Engineer: The target is a lectin-like protein from Scyliorhinus.

Target sequence: MKSDMEKRIHNNGNHQCPQVDKRLCPEGVVHFGHCFTFVSQKMDWKSAEAHCQNLAPGSHLASIHCKKQHDIILSMIPKVKEKHMTTWIGMHDIKTEGIHVWIDDSPTDFAKWYPGEPNNEGNEDCVQIIDKKTIGWNDESCRLKYPFICSHKLSCS

Starting minibinder: DLYARILRRRIRILRALARFYKQLSRAAHERGGDDEEAMDLQLFFSEQAHRVKQELNRYERENA

Predicted complex (target, then binder):
Amino acid sequence: MKSDMEKRIHNNGNHQCPQVDKRLCPEGVVHFGHCFTFVSQKMDWKSAEAHCQNLAPGSHLASIHCKKQHDIILSMIPKVKEKHMTTWIGMHDIKTEGIHVWIDDSPTDFAKWYPGEPNNEGNEDCVQIIDKKTIGWNDESCRLKYPFICSHKLSCS
Amino acid sequence: DLYARILRRRIRILRALARFYKQLSRAAHERGGDDEEAMDLQLFFSEQAHRVKQELNRYERENA
Repeated sequence: MKSDMEKRIHNNGNHQCPQVDKRLCPEGVVHFGHCFTFVSQKMDWKSAEAHCQNLAPGSHLASIHCKKQHDIILSMIPKVKEKHMTTWIGMHDIKTEGIHVWIDDSPTDFAKWYPGEPNNEGNEDCVQIIDKKTIGWNDESCRLKYPFICSHKLSCS
Repeated sequence: DLYARILRRRIRILRALARFYKQLSRAAHERGGDDEEAMDLQLFFSEQAHRVKQELNRYERENA
């Protein structure tokens, strides 16, 4: 059955999601049935993940699965001196060095590493978005404090 | 193989430089100071190490 989903989708790009109640994402942005929230408070990675988990059921540091999703997340990150703030995301290799996974257990099906990254030097087990000569991902010490993006799946209704 | 050994040595040196500037950047960040220049240098040396690694990989494929 090709679904009620196709009848309820309003395209705000070329992504399609089931209709969701946007009132469940009042301080965030809805994309593909997920609510993304920028948190300006600087926290170490693990504290940031705990903060995300307390924001909403099933919330984690955000995973990123395509270019459009990456661009939406970038649009939420404030700029300082015309550069997006360095911002934690949900990718890490804490469990197994060199094997990067999302904390929300979603597939590792997209990456936008900054040139030369990941370098896997030392105990750099956590991943952040950086905006330098170009925009990309950098592995960094999980104990450093940065703002972050949370994400949770919205109930379709 | 001398060329491969030269490239591996360059990678080690570039990675050591990247580590040095990363530690400087972290120290500045933890003190609330300006970590931008040190981070830029760290990223530059990381990128250079990656480029040399790509050349080493290409060379070893062609000379296997």

Every structure and effect on binding here is predicted, with nothing measured in an assay.

What do the binder edits A18->S and S25->H do?

Analyst: The design ranks higher and becomes the parent. Both helix 1 positions lacked steady contact. Now S18 grazes target N119, and H25 just reaches target E140, L144 and Y146. Binder S46 gains a hydrogen bond to the target's G116 backbone, although binder R26 and E30 lose some contacts. Neither edit can be credited alone.

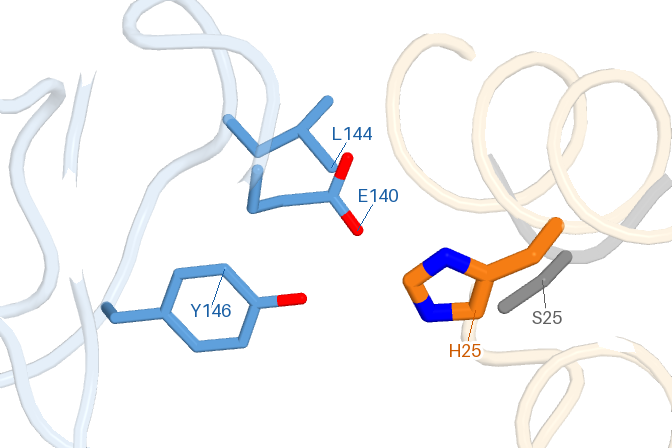
S25->H, with the old side chain gray, the new one orange and target E140, L144 and Y146 blue. The close-ups each come from a single predicted structure, whose polar contacts are dashed; a bond that most other predictions lack is treated as absent in the text.

Engineer: What about K22->L with E30->K?

Analyst: This is expected to be a much weaker binder, so the parent stays. K22 lay lightly against target N119, E121 and D139, while E30 had no steady partner. The variant cannot be placed reliably, but removing a positive charge beside acidic residues is a plausible cost.

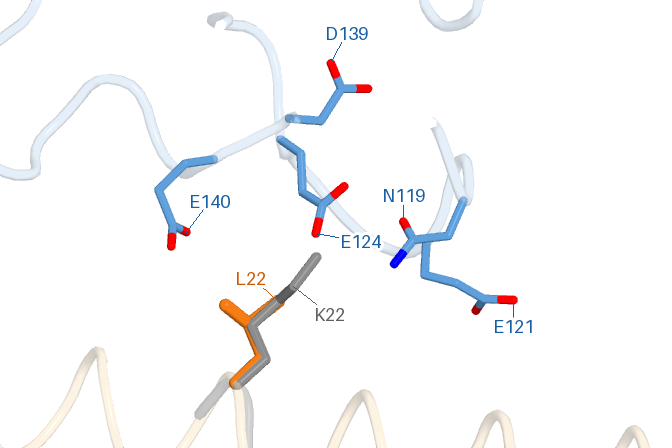
K22->L laid onto the parent's pose, by target N119, E121, E124, D139 and E140.

Engineer: And F20->R, M39->W, Q42->Y and E47->Q together?

Analyst: They come out far behind in the prediction. In the parent, binder M39 rests on target K132, E47 pairs with target K133, Q42 makes glancing contacts and F20 no steady ones. With no dependable pose for the variant, the blame cannot be divided.

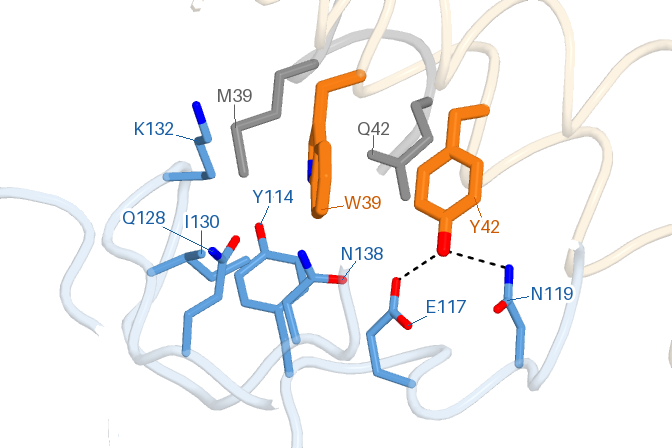
M39->W and Q42->Y near target E117, I130, K132 and N138.

Engineer: How do R15->K and D40->S fare?

Analyst: They rank lower and are dropped. Either residue at binder position 15 skims target E121, but serine gives up D40's salt bridge to target K132, which seems the likelier cost.

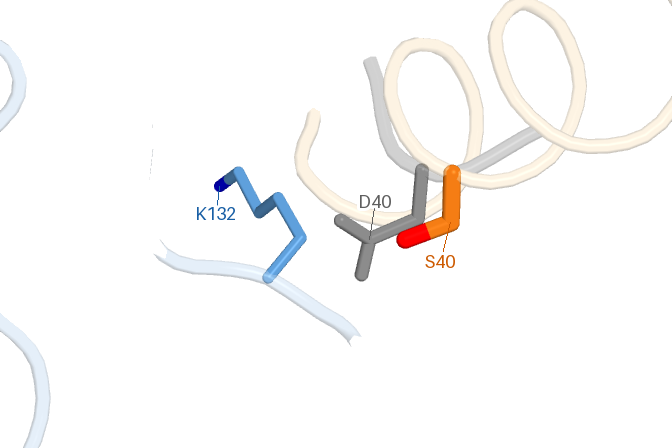
D40->S beside target K132.

Engineer: What does Q42->W do?

Analyst: It outperforms the parent in silico by a wide margin and is kept. On helix 2, glutamine only brushed target E117, N119 and N138. Tryptophan hydrogen-bonds to E117 and lies against target I130 and N138, so a broad ring with an NH donor appears to suit this partly polar patch. Binder K22 also gains a salt bridge to target E117 and hydrogen bonds to N138 and the D139 backbone.

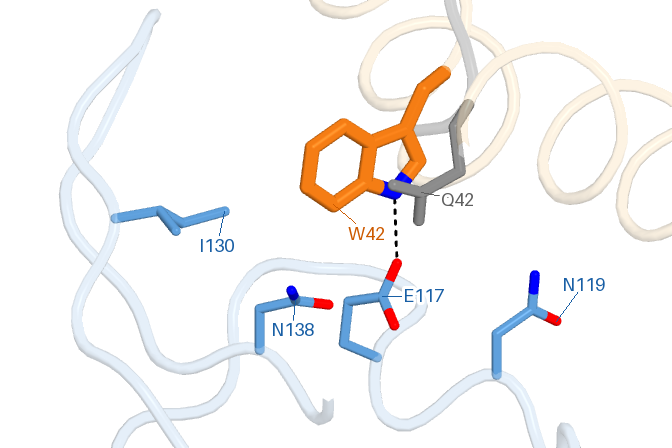
Q42->W among target E117, N119, I130 and N138.

Engineer: What happens with Q23->R and M39->K?

Analyst: The pair comes out ahead in the prediction and carries forward. Position 23 has no steady contact either way, and position 39 trades faint contacts with target I130 and K132 for others with T86 and D131. The benefit may be indirect, since binder R15 now hydrogen-bonds to the target loop at G116, P118 and N119.

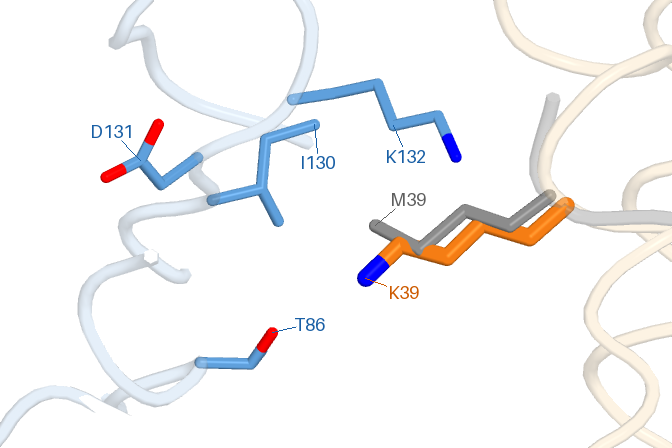
M39->K near target T86, I130, D131 and K132.

Engineer: And F20->R by itself?

Analyst: It ranks far lower, and no reliable pose emerges. Binder F20 has no steady target partner, so contacts do not explain this. The ring may support the binder's own fold, and its loss could also have hurt in round three.

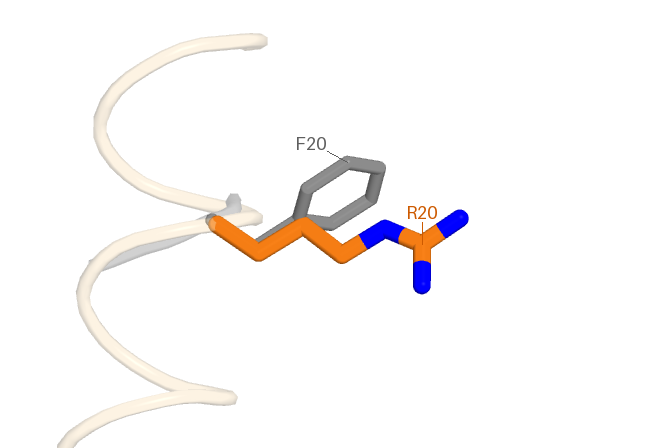
F20->R, with no target residue near enough to draw.

Engineer: What about R15->Q, R19->E, H29->N and L43->T?

Analyst: That design underperforms badly in silico. It sits differently, and every edited position loses its hold: R15 on the target's N119 loop, R19 on target N119 and E121, H29 on target L144 to Y146, and L43 on target Y114, I130 and K132. Glutamate at 19 might repel E121, but nothing isolates that effect.

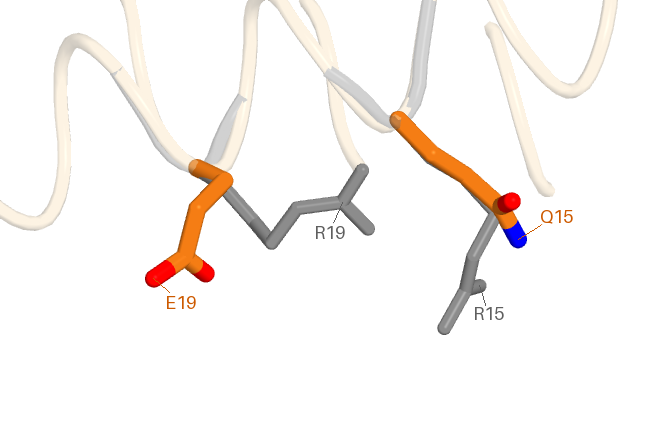
R15->Q and R19->E, with the old binder laid onto the new pose and no target residue close enough to draw.

Engineer: How does R26->M do?

Analyst: It comes out well behind in the prediction. Arginine forms a salt bridge with target E140 and a hydrogen bond with N120, whereas methionine merely grazes target S141 and L144. Binder R15 also loses hydrogen bonds to the loop. A long side chain without the charged tip seems insufficient.

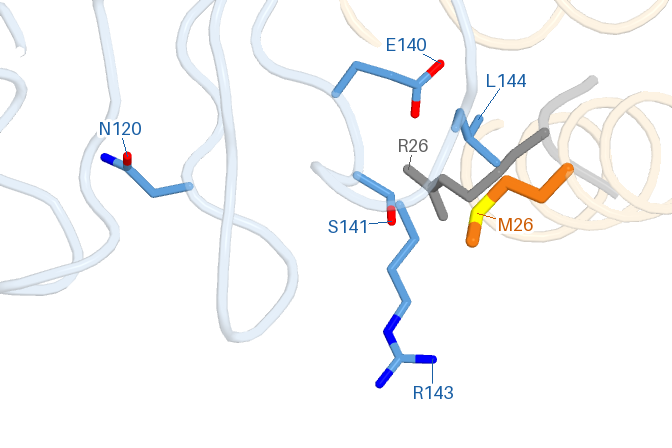
R26->M near target N120, E140, S141 and L144.

Engineer: And L43->F?

Analyst: The variant ranks much lower. Phenylalanine keeps leucine's packing against target Y114, I130 and K132 and adds E117 and N138, yet binder R15 loses hydrogen bonds to the loop. The larger ring may alter how the binder seats, gaining local contact at a cost elsewhere.

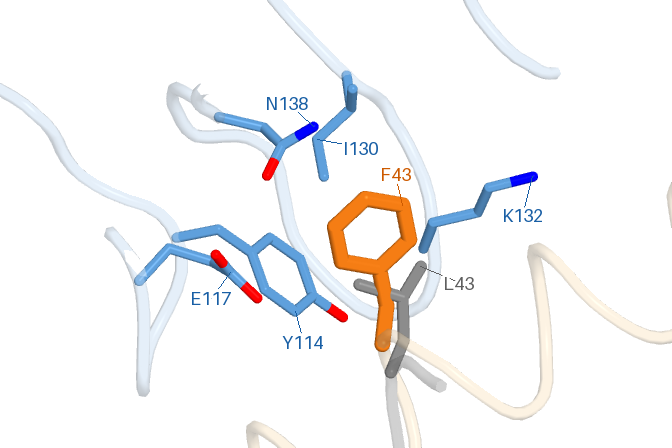
L43->F among target Y114, E117, I130, K132 and N138.

Engineer: What comes of R19->K with S46->K?

Analyst: A far weaker binder is expected, with no trustworthy pose. In the parent, R19 engages target N119 and E121, and S46 hydrogen-bonds to target E117 and the P115 backbone. Lysine may fail to reproduce arginine's bonding, or be too long for serine's place, or both.

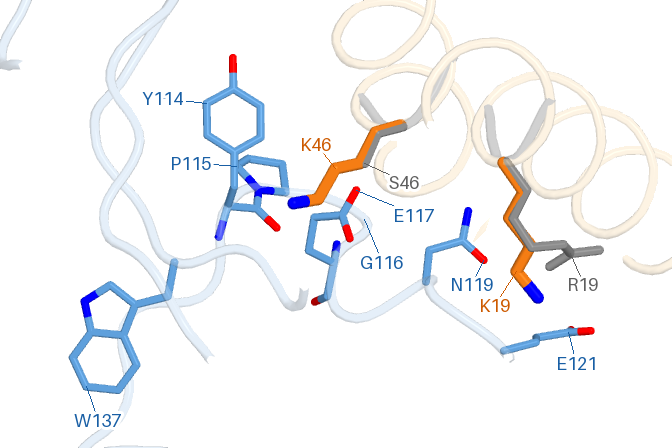
R19->K and S46->K laid onto the parent's pose, near target P115, E117, N119 and E121.

Engineer: How about R15->I and L43->S?

Analyst: They underperform in silico. Isoleucine loses R15's hydrogen bonds to the target loop, and serine only skims target Y114 and K132 where leucine fitted against them. New hydrogen bonds from binder S18 and R19 to target N119 may partly compensate.

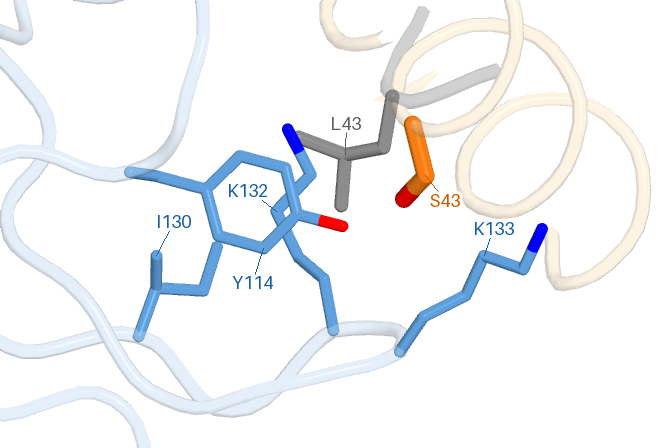
L43->S near target Y114, I130, K132 and K133.

Engineer: And R15->A with L43->V?

Analyst: This pair ranks far below the parent. Alanine has no steady contact with the loop, while valine retains target Y114 and K132 but loses I130. As in the previous round, binder D40 loses its salt bridge. The contacts do not explain why the drop is larger here.

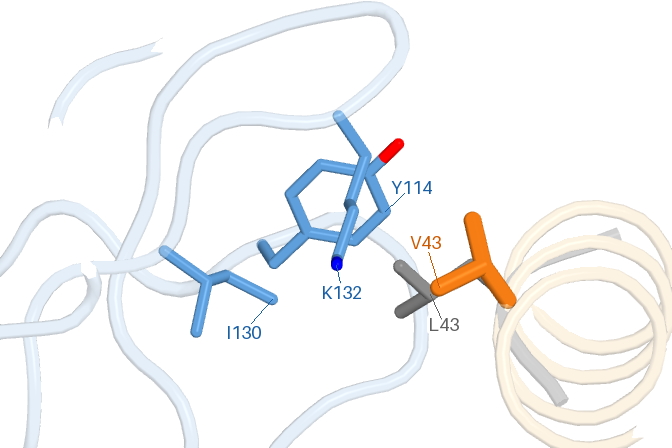
L43->V beside target Y114, I130 and K132.

Engineer: What do H29->N and E30->D give?

Analyst: A design that comes out far behind in the prediction. N29 keeps target L144 and bonds to S141 and R143, but gives up histidine's contacts with Y146 and the K145 backbone. D30 keeps the salt bridge to target R143 but leaves L144. The pose shifts, perhaps to accommodate the smaller side chains, and binder R15 loses hydrogen bonds.

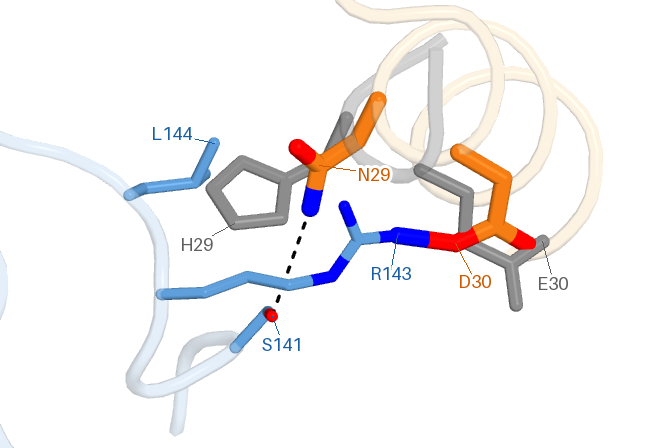
H29->N and E30->D by target S141, R143 and L144, with the old binder laid onto the new pose.

Engineer: What about A4->V, L7->A, R8->E and N57->D?

Analyst: This is expected to be a stronger binder, and it becomes the parent. None of these positions has steady target contact before or after. Binder K22 gains packing against target N120, but the contacts offer little explanation. An effect on helix packing or overall charge is possible.

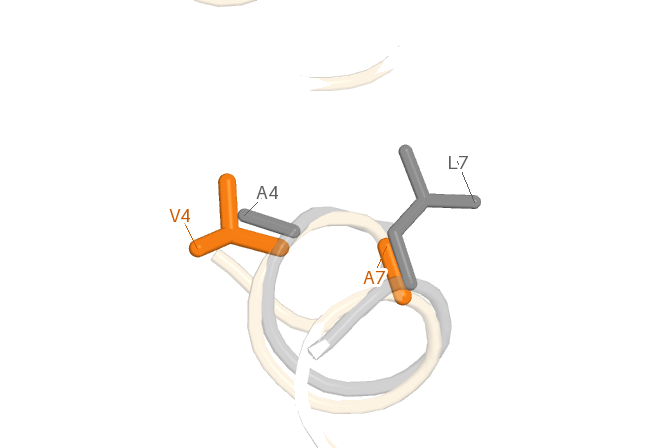
A4->V and L7->A, with no target residue near enough to show.

Engineer: And R26->Y with H29->Y?

Analyst: They underperform heavily in silico. Y26 hydrogen-bonds to target E124 and E140 but cannot replace arginine's salt bridge. Y29 keeps target L144 while losing K145 and Y146, and binder R15 and R19 lose bonds to target N119. Together with the methionine result, this suggests that charge matters at 26.

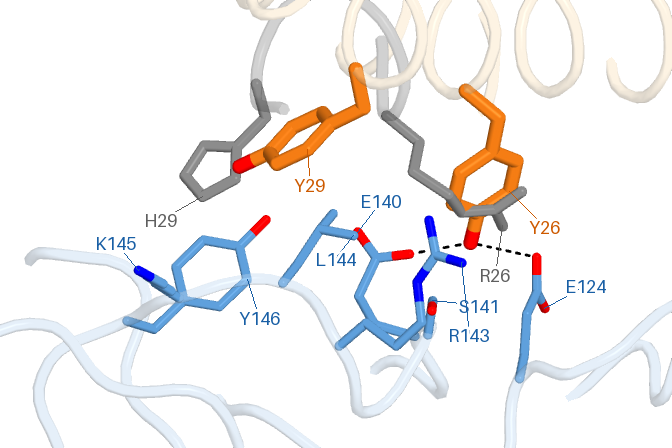
R26->Y and H29->Y near target E124, E140, L144, K145 and Y146.

Engineer: How do R15->H, K22->N, W42->Q and S46->D fare?

Analyst: They rank far lower. In a shifted pose, H15 lets go of the target loop, N22 lacks lysine's salt bridges to target E117 and D139, and Q42 lacks tryptophan's packing. D46 also puts a negative charge beside target E117. Any of these could contribute.

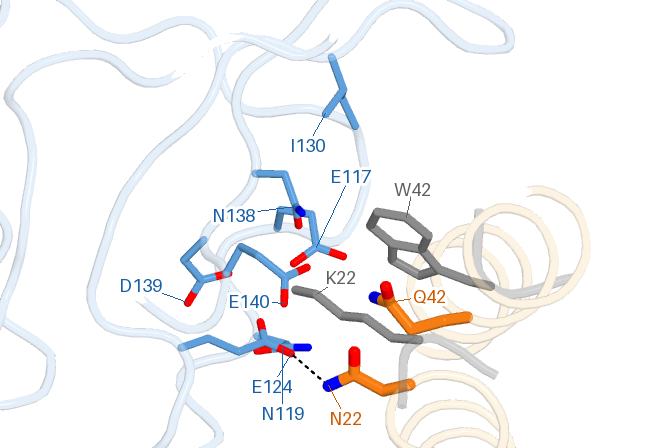
K22->N and W42->Q near target E117, I130, N138, D139 and E140.

Engineer: What about D34->E and S46->L?

Analyst: They come out well behind in the prediction. Position 34, in the binder's loop, has no steady contact either way. Leucine replaces S46's hydrogen bonds with packing against target Y114, G116 and E117, and binder R15 and R19 lose bonds to target N119. As with lysine and aspartate, serine probably fits better, though 46 is never edited alone.

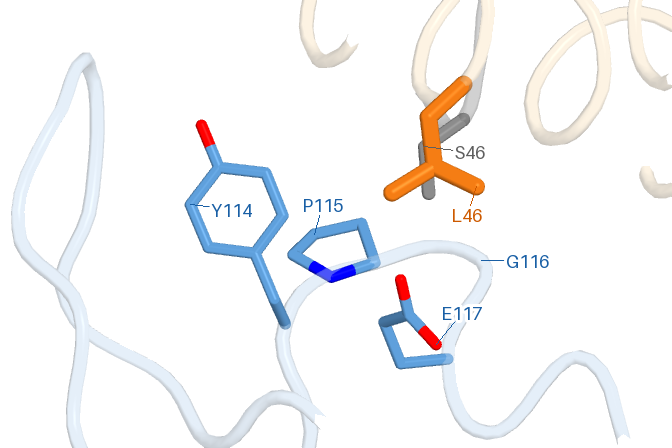
S46->L beside target Y114, P115, G116 and E117.

Engineer: Which design is best overall?

Analyst: The parent from round fifteen, which ranks far higher than the start and has a confidently predicted interface. It carries A4->V, L7->A, R8->E, A18->S, Q23->R, S25->H, M39->K, Q42->W and N57->D.

Final sequence: DLYVRIAERRIRILRALSRFYKRLHRAAHERGGDDEEAKDLWLFFSEQAHRVKQELDRYERENA

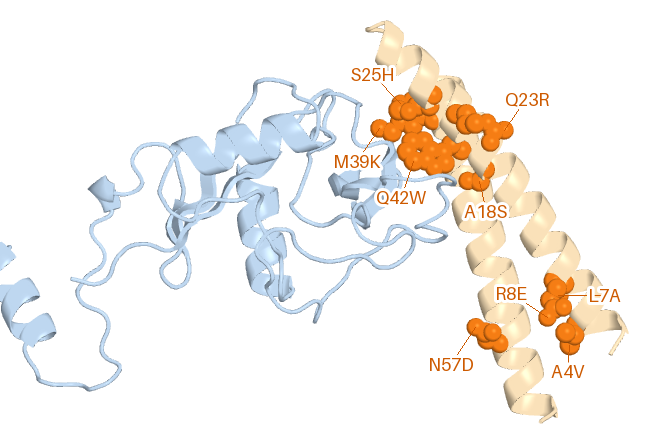
The final complex, with the target pale blue, the binder pale orange and side chains that differ from the start as orange spheres.

Engineer: What does this target want from a binder?

Analyst: On helix 1, the predictions favor long, positive side chains facing a polar, acidic surface: R15 on the target's G116 to N119 loop, R19 at target E121, K22 at target E117 and D139, and R26 at target E140. Further along, they favor H29 against target L144 to Y146 and an acidic E30 opposite target R143.

On helix 2, they favor tryptophan at 42, the clearest gain from a single edit, and a medium-sized hydrophobic leucine at 43, both against target I130. Around these sit a small, hydrogen-bonding S46 and acidic D40 and E47, which pair with target K132 and K133. Many of these preferences rest on combined edits and remain tentative.

The predictions disfavor arginine in place of F20, loss of the charge at 26, larger or smaller residues at 43, and bulk or charge at 46. They also tend to disfavor new local contacts that come at the expense of the binder's hydrogen bonds to the target's N119 loop.